Mutating an antibody Fv against ribosomal protein bS20

The target is the bacterial small ribosomal subunit protein bS20: MPHNKSCKKRVKTNEVRRQRNAARGSRMRHTLRDSRTMVQGATEALGDEQLGQVQLTAALLDRMHSKGLIHRNKAARLKSRLVRQAAAAGKN

The starting antibody Fv is: VH: EVQLQQSGAELVKPGASVKLSCTASGFAVEYFIIHWVKQRPEKGLEWIGRIFTIAGIIKYDPKFQDKATITADTSSNTAYLQLSSLTSEDTAVYYCAGLIGIKGDYWGQGTTLTVSS VL: DIQMTQSPASLSASVGETVTITCRASGNIYNLLAWYQQKQGKSPQLLVYNANNLADGVPSRFSGSGSGTQYSLKINSLQPEDFGSYYCQHYYGALRTFGGGTKLEIK

The two are predicted to dock like this:
């Protein structure tokens, strides 16, 4: 157990940071999955509400990169794939 | 703070073209769905069209298909509305509105366009 | 294309009254409907989205309701700041269409 204030503060601060990052990662994964499911299930070109969800997901991926939680290349690949799928929705 | 700043008032002659601008700050324009709205006092609000800039998907109300051209430039963080073959019917206030998802709602301050001989 | 019929075109009411504004769509819009408020000389502001969800910061005296082709905005206990113009807008599909508007004036 920490035996001084400095050690106790560091342990608590590190735990809070770890919990915050896990929640952000989980939120990203759920949001991305929901958007992929929506886009893959579309039988017609996407309407404005659906395009809005794609846009929110793209913005979330960029924020995750800017916070250092995913690499630049991963954010770019996930965005590009989602946007291409959204643009192609309903054309098959 | 997210803001949309529109270009200043325009006074133009019939038959000319004009390009109105809408510059985003606090958020990249590619993550808005940018809508353009026309308002004449007697006609209320009219939706012109929108651009989903990240995918390059543009849609117009059929009434404006041959009047309006919507574009965006991500390098300047700016969306544009070009109006061609201006007539007195084009005299109005033009708003840009940025939607982030289905509940985000950001409006520019409006640009007054006057088409006069 | 889906048309929006908004009524009434104008409405006079006193502070403290309850008013209802209605919009009818020419076809089902599946609750994809927003309500906007516009005060004189200002940009529109979102009040309600998806028929019955209040936008952030909107007082609870505003409420949206309806389904299918019939939608309403209700304002309970009118306040002086509620006077202005109101517009519905559907966003079903790729097009968006405003209703004709309702001017709400102080009696």
């Amino acid at each position: 157990m920490p035996h001084n204030k400095s050690c106790k503060k560091r342990v608590k601060t590190n735990e809070v940071r770890r919990q915050r990052n896990a929640a952000r990662g989980s939120r990203m994964r759920h949001t991305l999955r929901d958007s992929r499911t929506m886009v893959q299930g579309a039988t017609e070109a996407l309407g404005d509400e659906q395009l809005g969800q794609v846009q929110l997901t793209a913005a979330l991926l960029d924020r995750m990169h800017s916070k250092g939680l995913i690499h630049r290349n991963k954010a770019a690949r996930l965005k590009s794939r989602l946007v291409r799928q959204a643009a192609a929705a309903g054309k098959n | 703070e997210v803001q949309l700043q529109q270009s200043g008032a325009e006074l133009v002659k019939p038959g000319a073209s004009v390009k109105l601008s809408c510059t985003a700050s606090g958020f990249a324009v590619e993550y808005f769905i940018i809508h353009w709205v026309k308002q004449r006092p007697e006609k209320g609000l009219e939706w012109i069209g929108r651009i989903f800039t990240i995918a390059g998907i543009i849609k117009y109300d059929p009434k404006f298909q041959d009047k309006a051209t919507i574009t965006a430039d991500t390098s300047s963080n700016t969306a544009y509305l070009q109006l061609s073959s201006l007539t007195s019917e084009d005299t109005a206030v033009y708003y840009c509105a940025g939607l982030i998802g289905i509940k985000g709602d950001y409006w520019g301050q409006g640009t007054t366009l006057t088409v006069s001989s | 294309d889906i048309q929006m019929t908004q009524s009434p075109a104008s409405l006079s009411a006193s502070v403290g009254e309850t008013v209802t504004i209605t919009c009818r769509a020419s076809g089902n819009i599946y609750n994809l409907l927003a309500w906007y408020q516009q005060k004189q000389g200002k940009s529109p502001q979102l009040l309600v989205y998806n028929a019955n969800n209040l936008a952030d910061g909107v007082p609870s005296r505003f409420s949206g309701s309806g389904s299918g082709t019939q939608y309403s905005l209700k304002i309970n206990s009118l306040q002086p700041e509620d006077f202005g113009s109101y517009y519905c807008q559907h966003y079903y599909g790729a097009l968006r269409t405003f209703g004709g508007g309702t001017k709400l004036e102080i009696k």

The site is a mostly helical surface of bS20, with acidic D48, E49 and D62, polar Q55, basic K79, and nonpolar residues including L51, V54, A58 and V83. Target residues carry no prefix, while antibody residues are marked H: (heavy) or L: (light) and numbered sequentially along each chain. At the start, H:R50 and L:R96 form salt bridges with D48, H:Y31 and H:G101 make backbone hydrogen bonds to Q55, and CDR-H2 covers much of the nonpolar surface. All structures and binding outcomes here come from computation, not measurement. Each trial modifies the template, meaning the best design so far.

Trial 1 makes H:F52->T, and predicted binding is reduced. The CDR-H2 phenylalanine lies against L51, V54 and Q55, whereas threonine no longer reaches V54. H:F32 and H:I54 gain contacts with Q55, but H:Y31 loses its hydrogen bond to K79. The small polar side chain probably covers this surface less well than the ring.

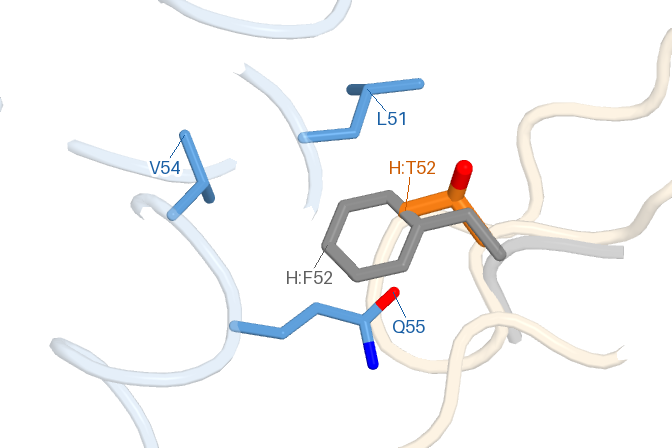
H:F52->T beside L51, V54 and Q55, with the old side chain gray, the new one orange and target residues blue. Only one of the repeated predictions is pictured each time, with dashes for its possible hydrogen bonds; the description keeps to bonds found in a majority of the models.

Trial 2, H:I54->T, also reduces predicted binding. Isoleucine rests on V83, while threonine only grazes V83 and A58, and H:Y31 loses its contacts with A58 and K79. This suggests that the patch around V83 prefers a larger, nonpolar partner.

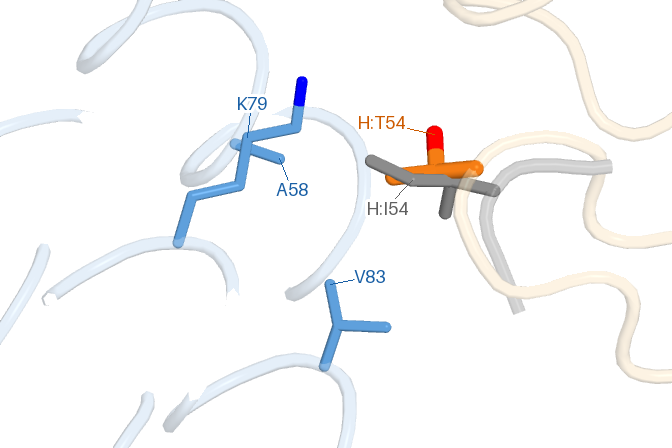
H:I54->T with A58, K79 and V83.

With H:G104->R in trial 3, predicted binding is improved. Neither residue makes a lasting target contact from this CDR-H3 position, although L:N50 gains a hydrogen bond to E49. The effect may be indirect, through loop shape or added positive charge facing an acidic site. The mutation enters the template.

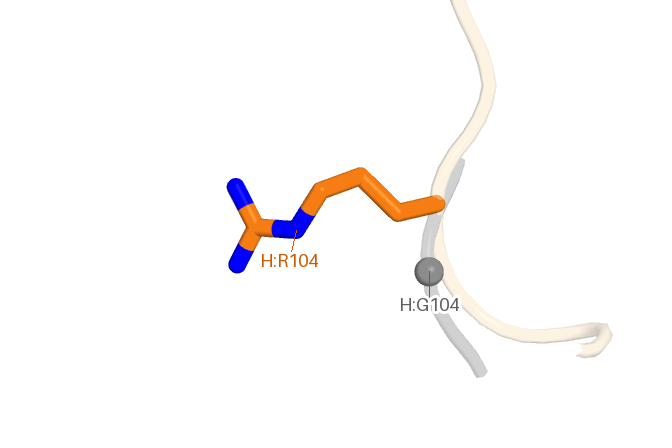
H:G104->R, with no target residue near enough to draw.

Trial 4 tests H:F52->I, which greatly reduces predicted binding. In the template the ring contacts V54 and Q55, but the mutant cannot be placed reliably on the target, so its contacts are unknown. Together with the threonine result, this suggests a need for the size or flat shape of phenylalanine, beyond nonpolar character alone.

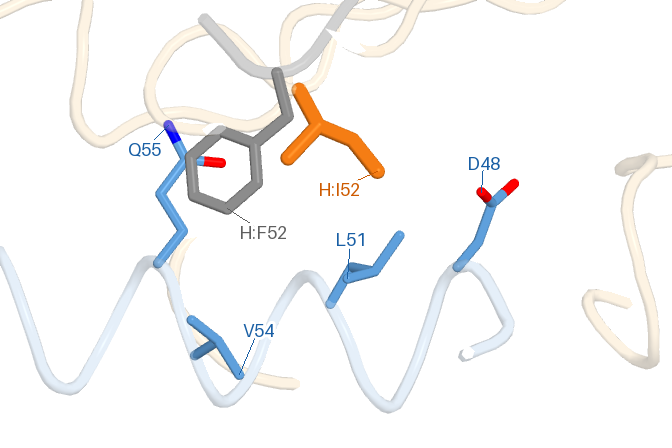
H:F52->I with D48, L51, V54 and Q55.

In trial 5, H:I54->L improves predicted binding and is carried forward. Both isomers sit against V83, so the contacts do not explain the gain. Leucine branches farther from the backbone and may fit this nonpolar patch more comfortably.

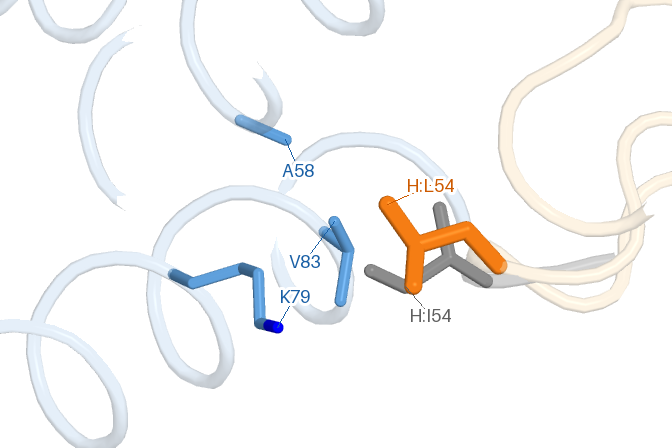
H:I54->L with A58, K79 and V83.

Trial 6 combines H:I102->L + L:Y91->Q, and predicted binding is reduced. H:L102 touches D48 as well as the E49 that isoleucine reaches, while light-chain position 91 stays at the fringe of D48. The hydrogen bond from L:N50 to E49 disappears, which may contribute, but the two mutations' effects cannot be separated.

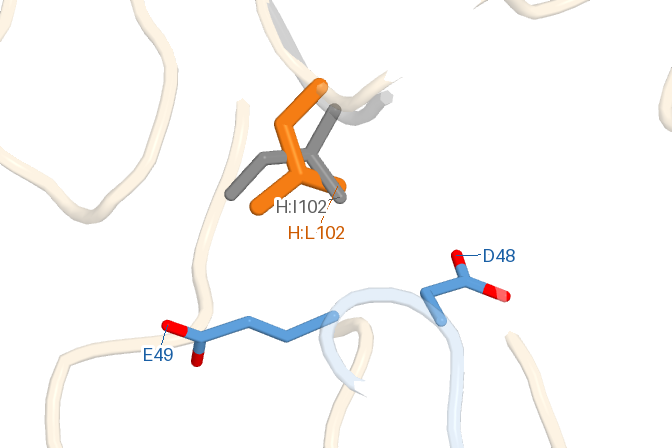
H:I102->L with D48 and E49.

For H:Y31->D + H:G101->R, trial 7, predicted binding is again reduced. Aspartate keeps the backbone hydrogen bond to Q55 but gives up tyrosine's packing against A58 and A59 and its hydrogen bonds to D62 and K79. It also brings a negative charge close to D62. H:R101 meets L56 but lacks glycine's backbone bond to Q55, and H:I33 loses contact with Q55 too. Charge repulsion and a looser hold on Q55 are both plausible causes.

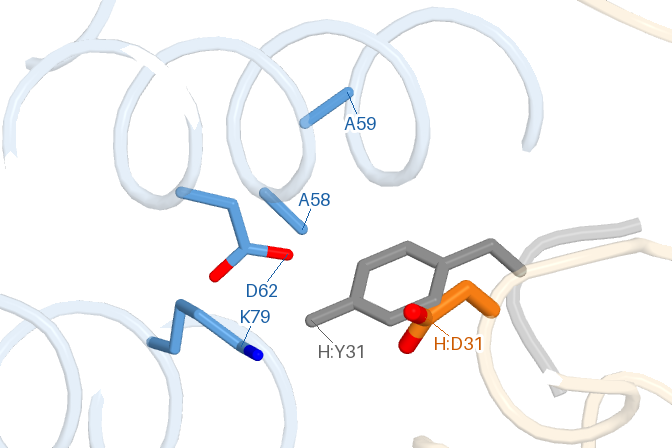
H:Y31->D with A58, A59, D62 and K79.

Trial 8, L:Y91->L, leaves predicted binding essentially unchanged. Leucine in CDR-L3 settles against D48, which tyrosine only brushes, and L:L32 gains contact with E49. Nonpolar contact with these charged residues apparently adds little, and the template keeps tyrosine.

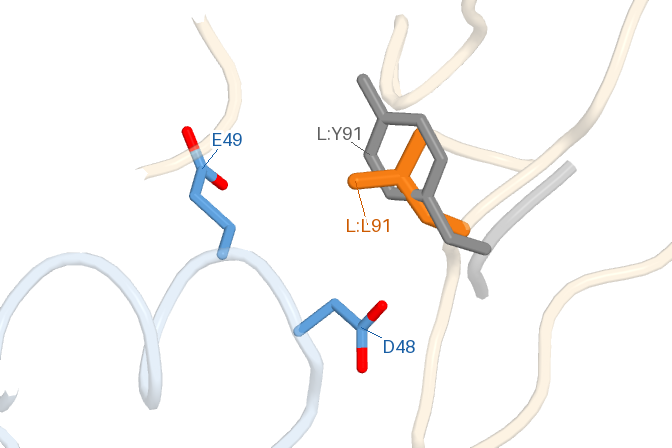
L:Y91->L with D48 and E49.

Trial 9 introduces H:F32->L + H:L99->F, and predicted binding is improved. Position 32 remains in marginal contact with Q55, and position 99 keeps its backbone hydrogen bond to that residue. Elsewhere, H:R50 gains a hydrogen bond to the backbone of L46. Exchanging bulk between CDR-H1 and CDR-H3 may adjust how the loops sit, though neither mutation can be credited alone. Both join the template.

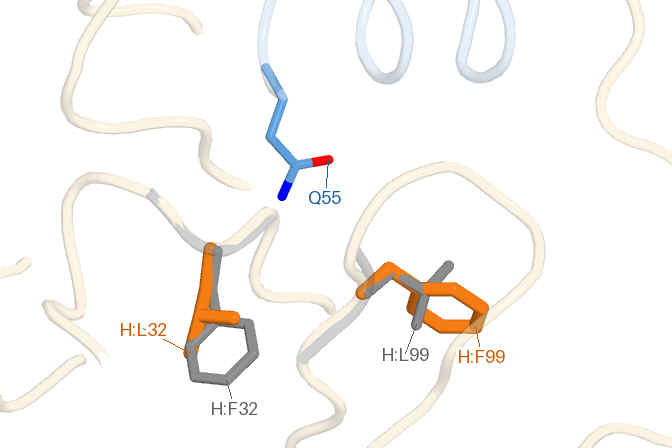
H:F32->L + H:L99->F with Q55.

In trial 10, H:L32->R + H:G101->R sharply reduces predicted binding. H:R32 presses against Q55, and H:R101 trades the backbone bond to Q55 for a salt bridge with E49 and contact with L56. H:I33, H:I57 and L:L32 gain contacts, but H:Y31 loses its hydrogen bonds to Q55 and D62 and its packing against A58. The new interactions seem not to offset the disturbance around Q55.

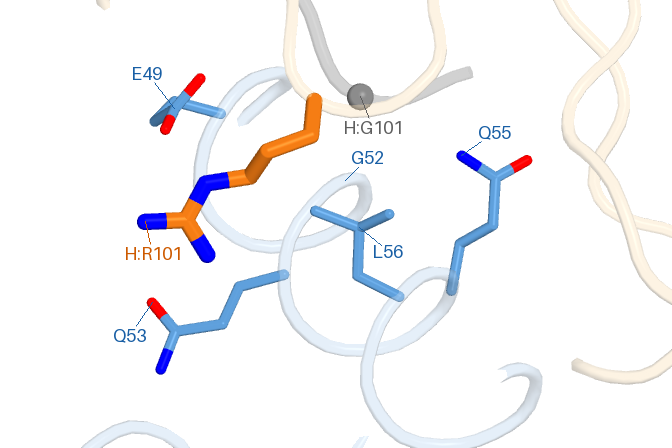
H:G101->R with E49, G52, Q53, Q55 and L56.

After L:L33->F in trial 11, predicted binding is about the same. This CDR-L1 position has no persistent target contact with either side chain. Its neighbor L:L32 picks up E49, again without evident benefit, and the mutation is not kept.

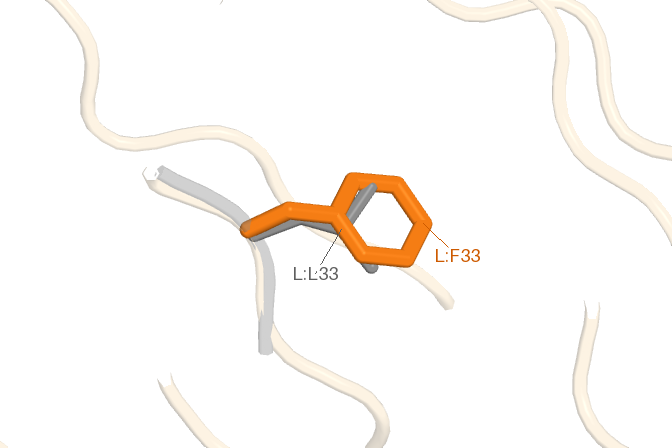
L:L33->F, with no target residue within drawing range.

Trial 12 makes H:I102->V, with predicted binding effectively unchanged. Valine lies against D48 and E49 just as isoleucine does in the current template, so the extra carbon appears dispensable. The template retains isoleucine.

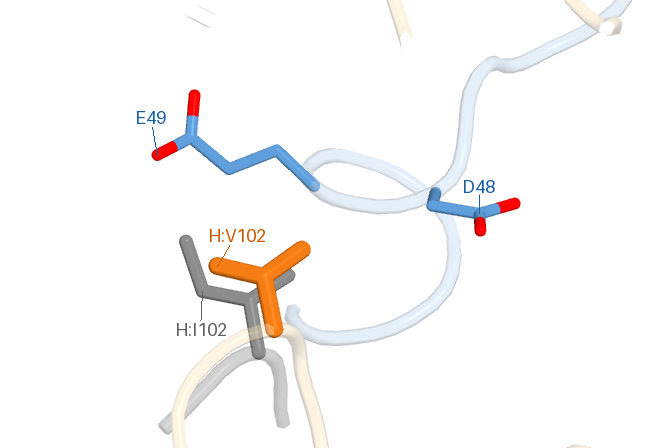
H:I102->V with D48 and E49.

H:K103->R, trial 13, likewise leaves predicted binding unchanged and is not adopted. The substitution preserves the positive charge, and neither side chain engages the target consistently.

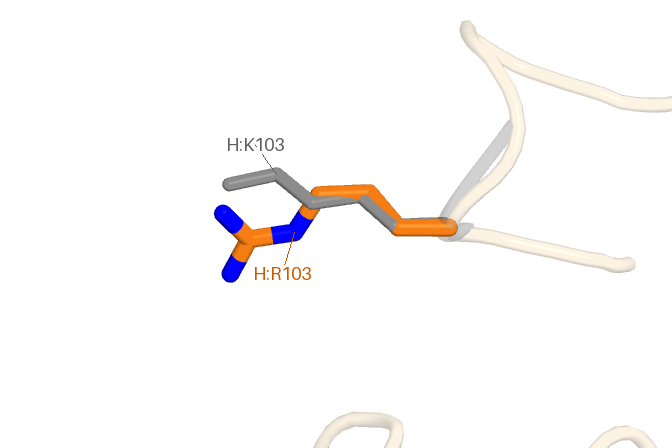
H:K103->R, with no target residue close enough to show.

Trial 14 tests H:G101->R alone, and predicted binding is about unchanged. Here arginine reaches L56 while preserving the backbone hydrogen bond to Q55. The large loss in trial 10, made on the same template, therefore points to H:L32->R, alone or in combination with H:R101. The result also casts suspicion on H:Y31->D in trial 7, although that template differs. Glycine stays.

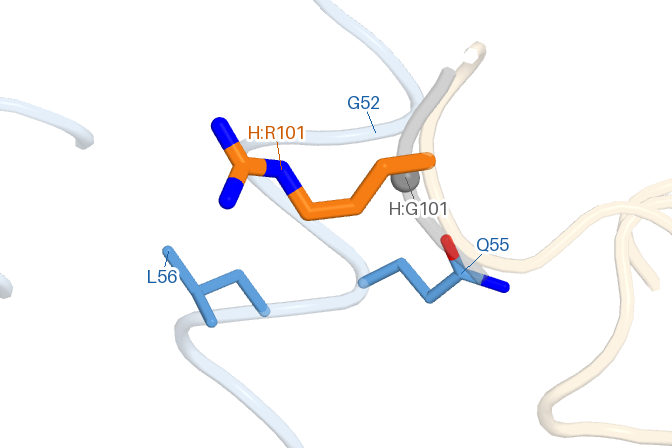
H:G101->R with G52, Q55 and L56.

Trial 15 pairs H:Y31->Q + H:I102->V, with no appreciable change in predicted binding. Glutamine keeps the backbone bond to Q55 but drops tyrosine's contacts with A58, D62 and K79. Valine still meets D48 and E49, and L:L32 gains contact with E49. Since the valine mutation is neutral alone, tyrosine's side-chain contacts appear less important than they look, and the trouble with aspartate at position 31 may be its charge. Neither mutation is kept.

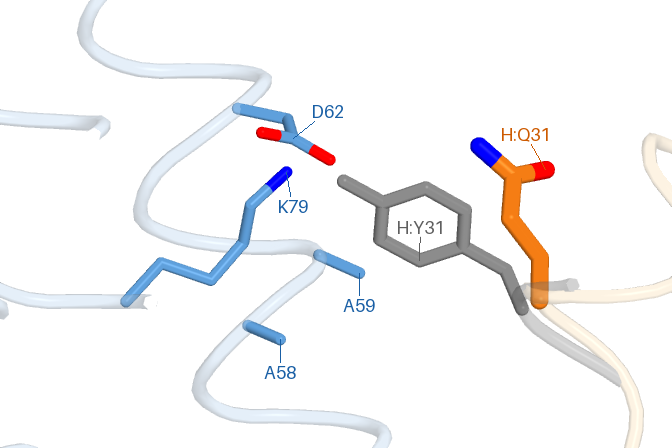
H:Y31->Q with A58, A59, D62 and K79.

With H:L54->D + H:I102->V in trial 16, predicted binding is greatly reduced. Aspartate leaves V83 and forms a salt bridge with K79, but also sits near the like-charged D62. The antibody shifts on the target, H:Y31 loses A58 and K79, and H:R50 loses its packing against D48. Valine keeps its contacts and is tolerated alone, so the likely cause is the replacement of a nonpolar side chain by a charged one at position 54.

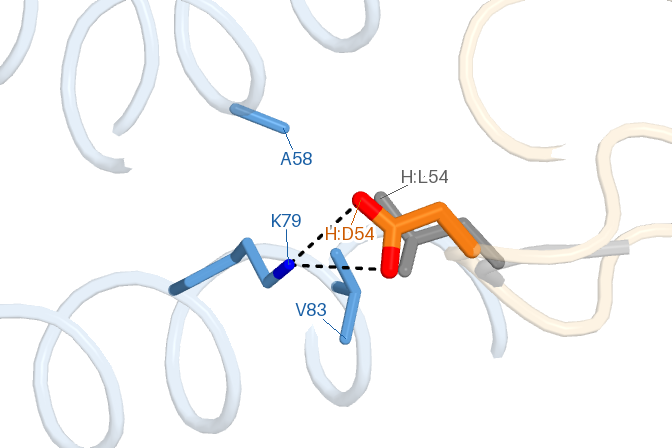
H:L54->D with A58, K79 and V83.

The best design is the template from trial 9, carrying H:F32->L + H:I54->L + H:L99->F + H:G104->R. Its predicted binding is greatly improved over the start, and its interface is modelled with confidence.

Its sequence is: VH: EVQLQQSGAELVKPGASVKLSCTASGFAVEYLIIHWVKQRPEKGLEWIGRIFTLAGIIKYDPKFQDKATITADTSSNTAYLQLSSLTSEDTAVYYCAGFIGIKRDYWGQGTTLTVSS VL: DIQMTQSPASLSASVGETVTITCRASGNIYNLLAWYQQKQGKSPQLLVYNANNLADGVPSRFSGSGSGTQYSLKINSLQPEDFGSYYCQHYYGALRTFGGGTKLEIK

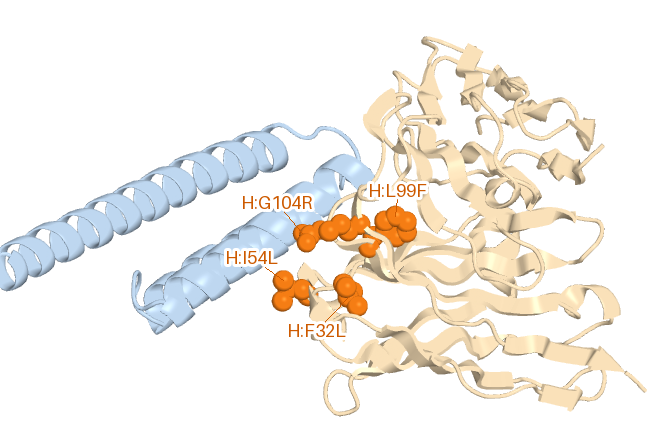
The whole final complex, with the target pale blue, the antibody pale orange and side chains that differ from the start as orange spheres.

Against this target, the predictions favor a nonpolar CDR-H2, with phenylalanine at H:52 over V54 and Q55 and leucine at H:54 on V83. They also favor keeping the backbone hydrogen bonds to Q55 from H:31, H:99 and H:101, where some side-chain variety is tolerated. At the acidic end, the best model pairs H:R50 and L:R96 with D48 and L:N50 with E49, though these positions are untested by mutation, and isoleucine and valine serve equally at H:102. H:R104 and the pair of H:L32 and H:F99 are favored as well, apparently for indirect reasons. The predictions argue against threonine or isoleucine at H:52 and small polar or acidic residues at H:54, and less certainly against aspartate at H:31 and arginine at H:32. They favor preserving the nonpolar packing and the bonds to Q55 over gaining a salt bridge at their expense.